The target is a Halobacterial output domain-containing protein, or possibly one domain of it.

Target sequence: MSDGPGRSRDATPISVALPEAVAAAKGVDVLSLPPLSTEVDLEALDDLVESSGDELRISFDIRGLRIEVAGDGSVRVE

Starting nanobody, numbered sequentially rather than by an antibody scheme: QVQLVESGGGLVQAGGSLRLSCAASGSIFNILYMGWYRQAPGKQRELVATILSDGIEAYADSVKGRFTISRDNAKNTVYLQMNSLKPEDTAVYYCRHSIRRGGGVYDYWGQGTQVTVSS

Here is the predicted structure of the unmutated complex.
Amino acid sequence: MSDGPGRSRDATPISVALPEAVAAAKGVDVLSLPPLSTEVDLEALDDLVESSGDELRISFDIRGLRIEVAGDGSVRVE
Amino acid sequence: QVQLVESGGGLVQAGGSLRLSCAASGSIFNILYMGWYRQAPGKQRELVATILSDGIEAYADSVKGRFTISRDNAKNTVYLQMNSLKPEDTAVYYCRHSIRRGGGVYDYWGQGTQVTVSS
């Protein structure tokens, strides 16, 4: 009996997901990554994603990477 | 206290353009983001475009490539340039500012401006 698939509450905040995605794309430990908060307002991204519908798409460049954030909180690096 | 006043709405033929403006006044600091939402009759209010304080822009898929958000910091004004308008863009467009105050985030909304796109 699983509550998991239909009741998952594990939407990761952008303030967590973005540094992890950037670190993975660069092949480094996230703890060694210079803080992204100096270049992007992570609180604003978290609040915007939390308060917006599924059609939201945010695209920007950071640290030489192109980032796409979707309304469901997913982060993609190109 | 923040007050938002929208302008620029109206009636336009499909394929046409409009530019919306949202002038903000009052205690305008600690802004997280500002932008535009819309609500068509019988539908839920939905995001159209937003711009973060650091300049990052976000768009709904349905308007990407046709609408452009921008800000004039000197005038405390945010704009929405709407090109290639379609009948499905018909809605009341609302300006929103989200601002950090104390330990919370607060939303301020304008009264809305009607955009009507005729086929």

All complexes described here are computed models, and the binding outcomes are predictions, not measurements.

The first mutant combines Y33F in the nanobody's CDR1 with L52F in CDR2, and its predicted affinity is about that of the starting design. F33 stays against target D47 and L48 but lacks the hydroxyl that hydrogen-bonds to D47 and S51. F52 adds target L48 to the leucine's partners, A44 and L45. The nanobody shifts, gaining framework contacts and losing the backbone bond from its Y59 to target R57. Gains and losses may cancel, and the starting design remains the incumbent.

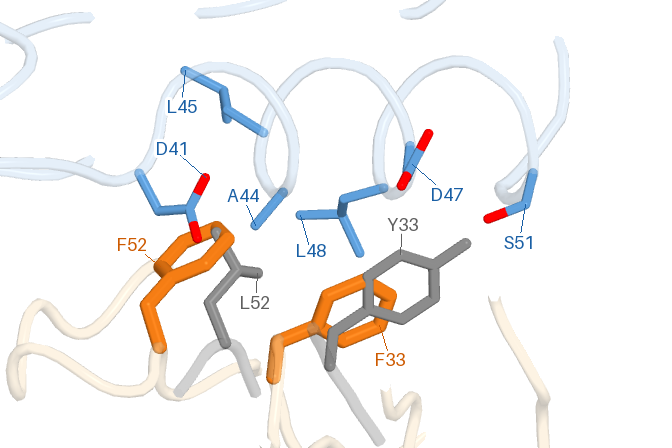
Y33F and L52F beside target A44, L45, D47, L48 and S51, with old side chains gray, new ones orange and target residues blue. These views use one predicted model apiece and draw its polar contacts as dashes; only those that persist from model to model count as bonds in the text.

Y33M with L52I is predicted to weaken binding. No reliable bound arrangement emerges, so new contacts cannot be assigned. Flexible methionine and β-branched isoleucine may fit less well against the target's helical A44–L48 stretch.

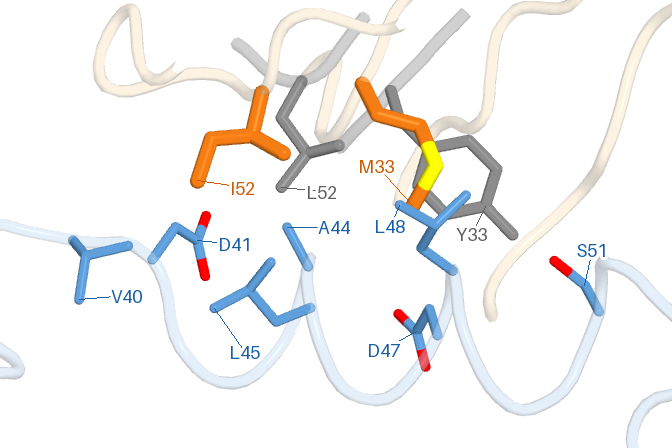
Y33M and L52I with target A44, L45, D47, L48 and S51.

Changing CDR2 by A58N and Y59R lowers predicted affinity. In the incumbent, nanobody A58 touches target I58, and Y59 pairs its backbone with target R57. The mutant's placement is uncertain, but a polar amide plausibly suits isoleucine poorly, and a new arginine could repel R57.

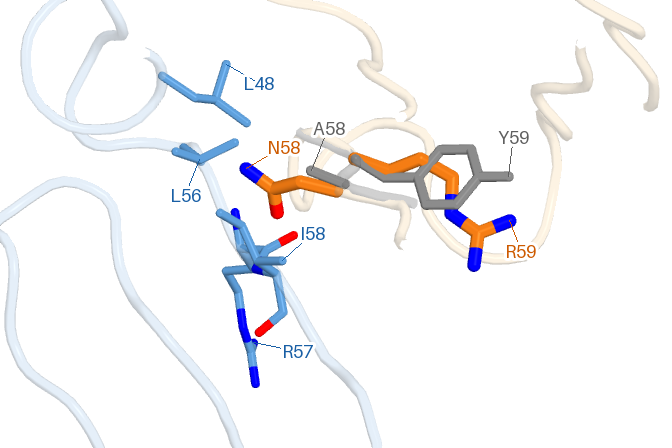
A58N and Y59R, overlaid on the earlier pose, near target L56, R57 and I58.

A mutant carrying Y33F and the CDR3 change S98Q is predicted to bind more weakly. The original S98 only grazes target D47, and the mutant cannot be positioned with confidence. Since F33 is tolerated alongside L52F, the longer glutamine is a suspect, though it is not tested alone.

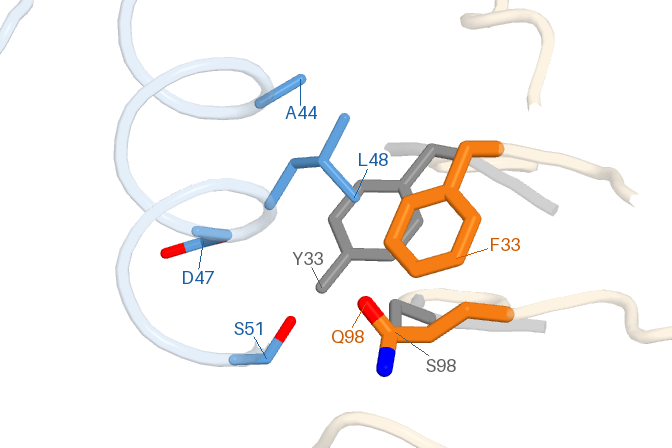
Y33F and S98Q with target A44, D47, L48 and S51.

With Y33I alone, predicted affinity falls. The model offers no dependable pose, but here a single change is responsible. Isoleucine has neither tyrosine's hydroxyl nor its flat ring, and because phenylalanine can serve at this position, the ring seems the more important loss.

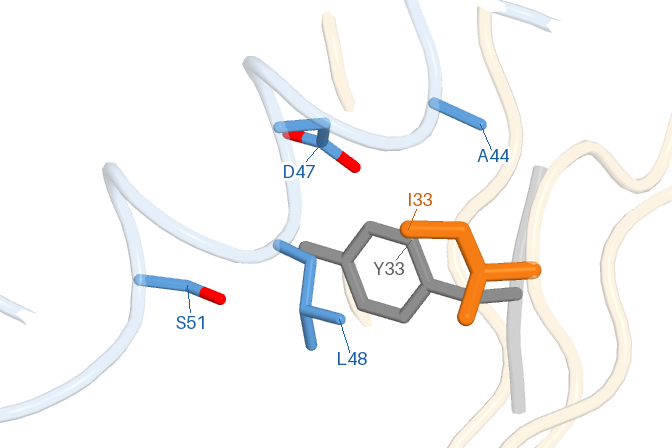
Y33I beside target A44, D47, L48 and S51.

Pairing Y33L with I56V in CDR2 is predicted to weaken binding, and the complex is left ill-defined. Position 33 again loses its ring, while valine shortens a side chain that rests against target V40 and F60. Either could loosen the nonpolar fit.

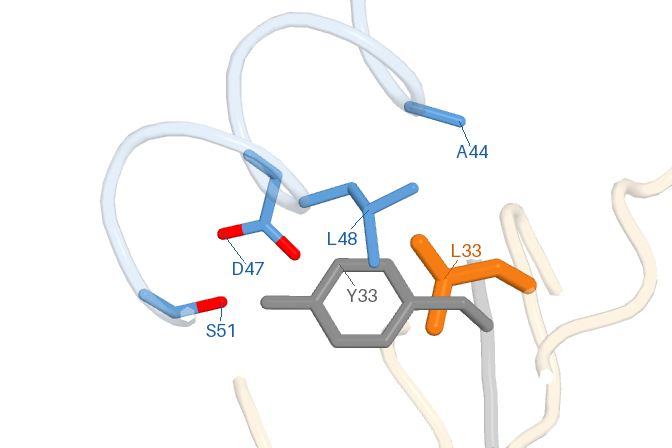
Y33L beside target A44, D47, L48 and S51.

For L32K in CDR1 together with I56R, predicted affinity is lower. Nanobody L32 normally lies against target E43 and A44, where lysine might find an acidic partner. Arginine at 56, however, would face hydrophobic V40 and F60 of the target. That is the likelier mismatch, though no trustworthy pose confirms it.

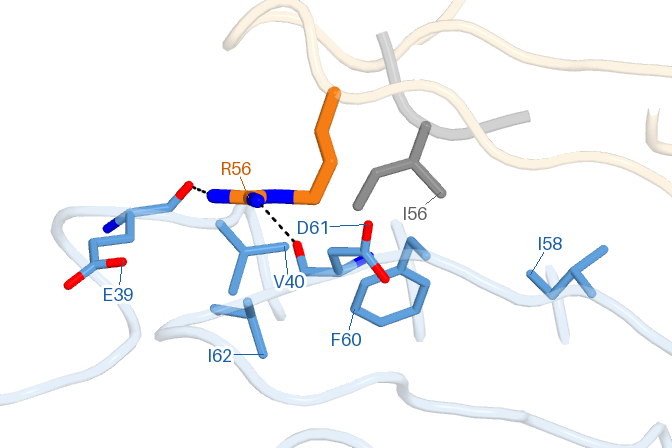
I56R among target E39, V40, I58, F60 and I62.

Y59S with the CDR3 change V105I leaves predicted affinity essentially unchanged. Nanobody S59 preserves the backbone hydrogen bond to target R57, which needs no particular side chain. I105 meets target E43 and D47, where valine scarcely reaches D47. Some contacts form elsewhere, but nanobody I56 leaves target V40, and the incumbent stands.

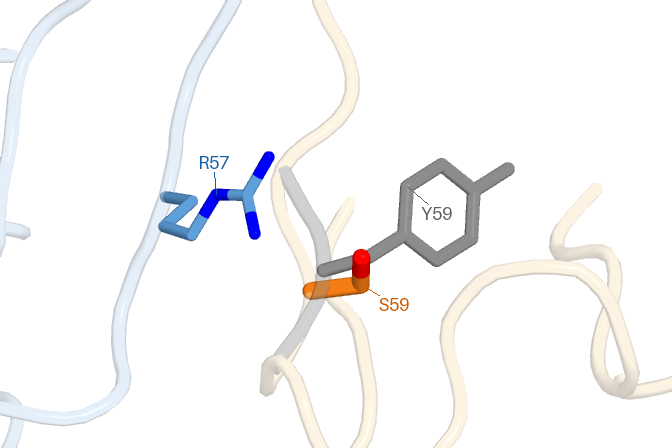
Y59S next to target R57.

The CDR2 change S53H is predicted to have little effect on binding. Histidine leans on target D41 and hydrogen-bonds to it, whereas serine hardly touches it. The new bond may merely replace interactions with water, and the change is not kept.

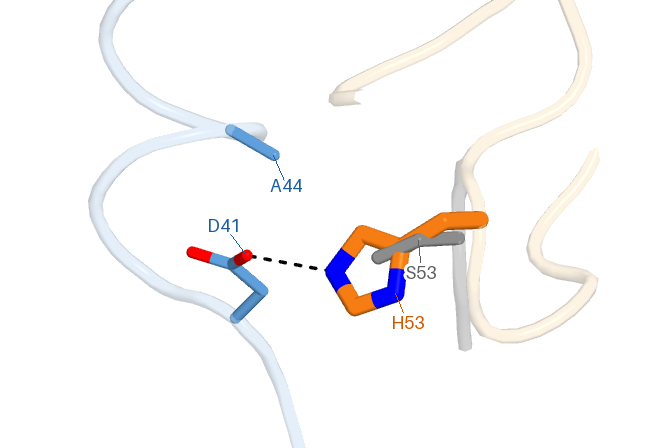
S53H with target D41 and A44.

Combining Y33F with D54R in CDR2 is predicted to strengthen binding greatly. The original D54 touches target V40 and bonds to the backbone of D41, placing a negative charge beside an acidic stretch. R54 instead forms a salt bridge with D41, lies along E39 and V40, and hydrogen-bonds to the backbone of S37. F33 retains D47 and L48 without the tyrosine's hydrogen bonds.

The nanobody also shifts: its framework Y37 bonds to target S52, its L47 reaches target L48 and I58, and its Y59 trades target R57 for S59 as backbone partner. The first mutant shows similar framework gains without benefit, which points toward the charge reversal, although D54R is never isolated. This mutant becomes the incumbent.

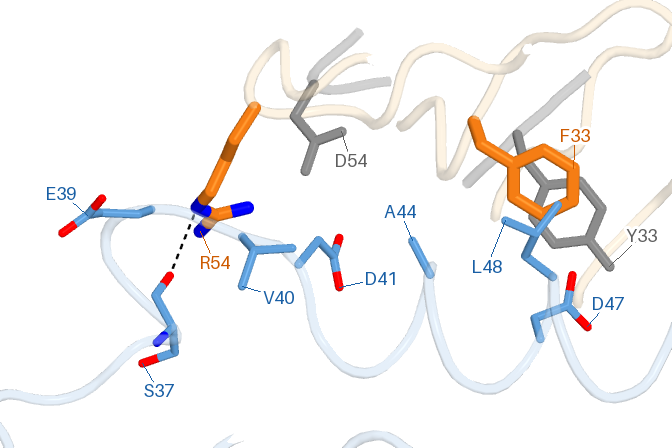
Y33F and D54R with target S37, E39, V40, D41, D47 and L48.

On this background, A58I with Y59M is predicted to bind more weakly. The new isoleucine adds target L48 to alanine's partners, I58 and F60, and M59 keeps the backbone bond to target S59. Meanwhile, nanobody F33, L47 and L52 lose touch with target D47, I58 and L45, respectively. These losses may outweigh the added packing, but cannot be assigned to either change.

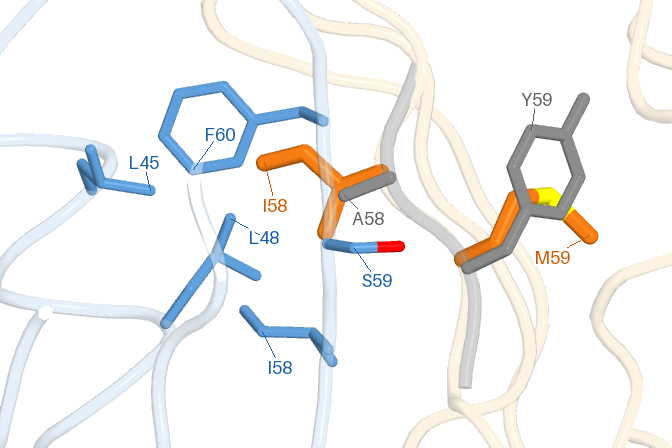
A58I and Y59M with target L45, L48, I58, S59 and F60.

Introducing L52F alone raises predicted affinity. In the incumbent, leucine reaches only target L45, whereas phenylalanine spans V40, A44, L45 and L48. Nanobody T50 also regains target L48, though S53 loses a hydrogen bond to D41. The ring appears to fill a hydrophobic patch more completely. Its benefit may depend on context, since the first mutant carries F52 without R54 and shows no gain. L52F joins the incumbent.

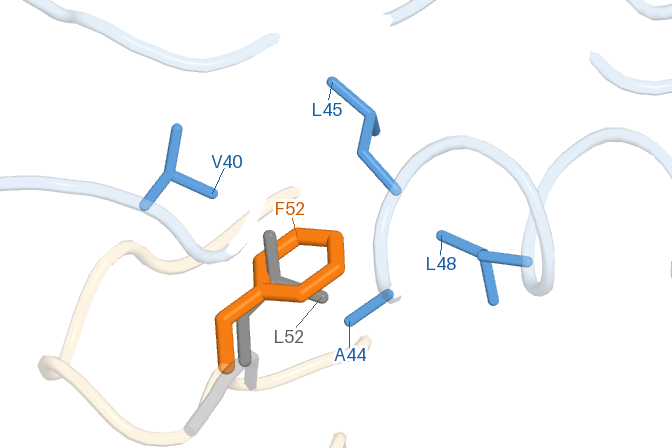
L52F beside target V40, A44, L45 and L48.

L32N and R54N together are predicted to weaken binding. N32 keeps target A44 and adds a hydrogen bond to D47. N54 bonds to the backbone of target E39, replacing arginine's contacts with S37 and E39, and nanobody F52 loses target V40. Neutral hydrogen bonds may not make up for a long, positive side chain near this acidic surface.

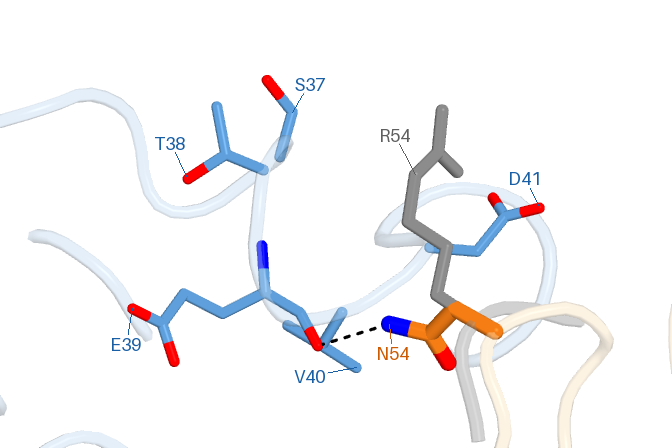
R54N with target S37, E39, V40 and D41.

Predicted affinity is much lower for A58R with Y59F, and no credible complex results. Phenylalanine could still make the backbone bond at 59, so the likelier problem is a bulky charge where alanine meets target I58 and F60.

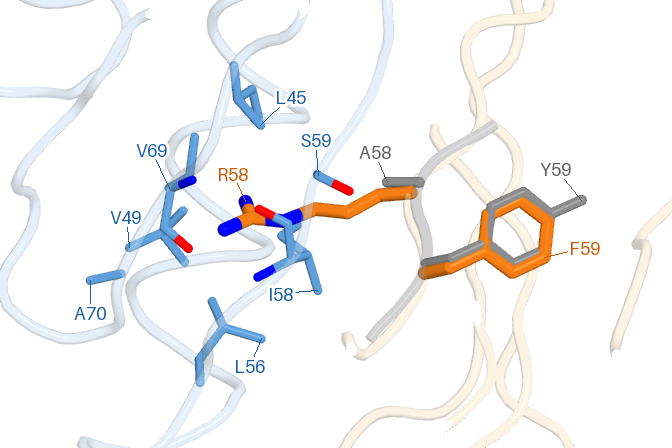
A58R and Y59F, overlaid on the earlier pose, near target L45, L56, I58 and S59.

The mutant with L32R and A58I is predicted to bind more tightly. R32 preserves leucine's contact with target A44 and adds a salt bridge to D47. Nanobody I58 presents more nonpolar surface to target I58 and F60. Elsewhere, nanobody D61 gains a backbone bond to target R57 and R100 a salt bridge to D41, while F33 loses D47 and L47 loses target I58. Because A58I fares worse alongside Y59M, the salt bridge at 32 is an attractive explanation, but neither change is isolated. Both enter the incumbent.

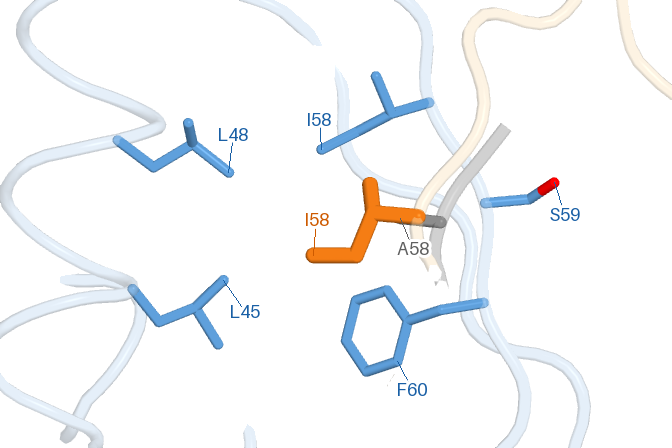
A58I with target L45, L48, I58 and F60.

F52Y with R54G is predicted to weaken binding sharply, and the nanobody has no well-defined placement. Tyrosine could push a hydroxyl into the target's nonpolar V40, A44, L45 and L48 patch, while glycine removes the positive side chain beside E39. Either or both may be responsible.

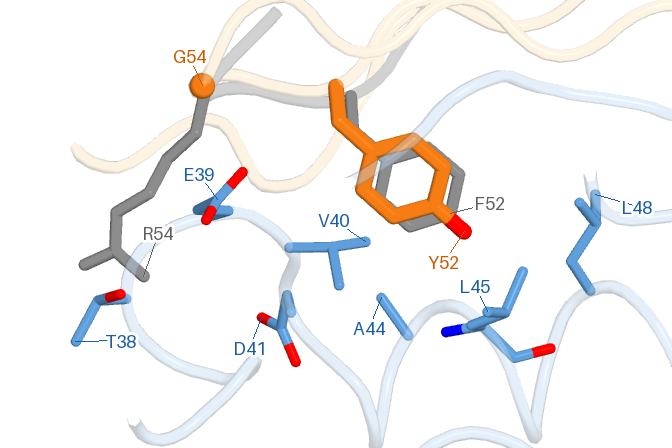
F52Y and R54G with target E39, V40, A44, L45 and L48.

The best design carries L32R, Y33F, L52F, D54R and A58I, and is predicted to bind far more tightly than the starting nanobody.

Final sequence: QVQLVESGGGLVQAGGSLRLSCAASGSIFNIRFMGWYRQAPGKQRELVATIFSRGIEIYADSVKGRFTISRDNAKNTVYLQMNSLKPEDTAVYYCRHSIRRGGGVYDYWGQGTQVTVSS

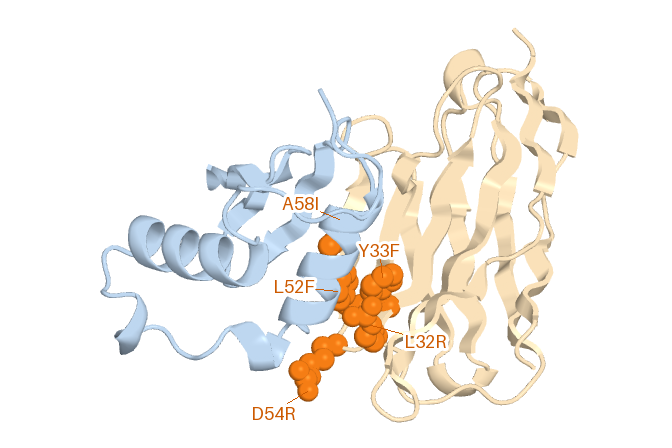
The final complex, with the target pale blue, the nanobody pale orange and side chains differing from the start as orange spheres.

The predictions favor a hydrophobic center with positive charges around it. Nanobody positions 33 and 52 do best with aromatic rings, phenylalanine in the final design, covering target V40, A44, L45 and L48. Nonpolar side chains at 56 and 58 suit target V40, I58, F60 and I62, with framework L47 against target L48 and L56. Arginines at 32, 54 and 100 complement target D47, E39 and the D41/E43 pair, respectively. Nanobody Y59 and D61 pair through their backbones with the target strand at S59 and R57, while Y37 and R96 hydrogen-bond to target S52 and S51.

The predictions disfavor an aliphatic residue at 33 and, on the evidence of paired changes, polar or charged groups at 56 and 58, a hydroxyl at 52, and loss of arginine at 54. Added contacts alone, as at 53 or 105, do not ensure higher predicted affinity.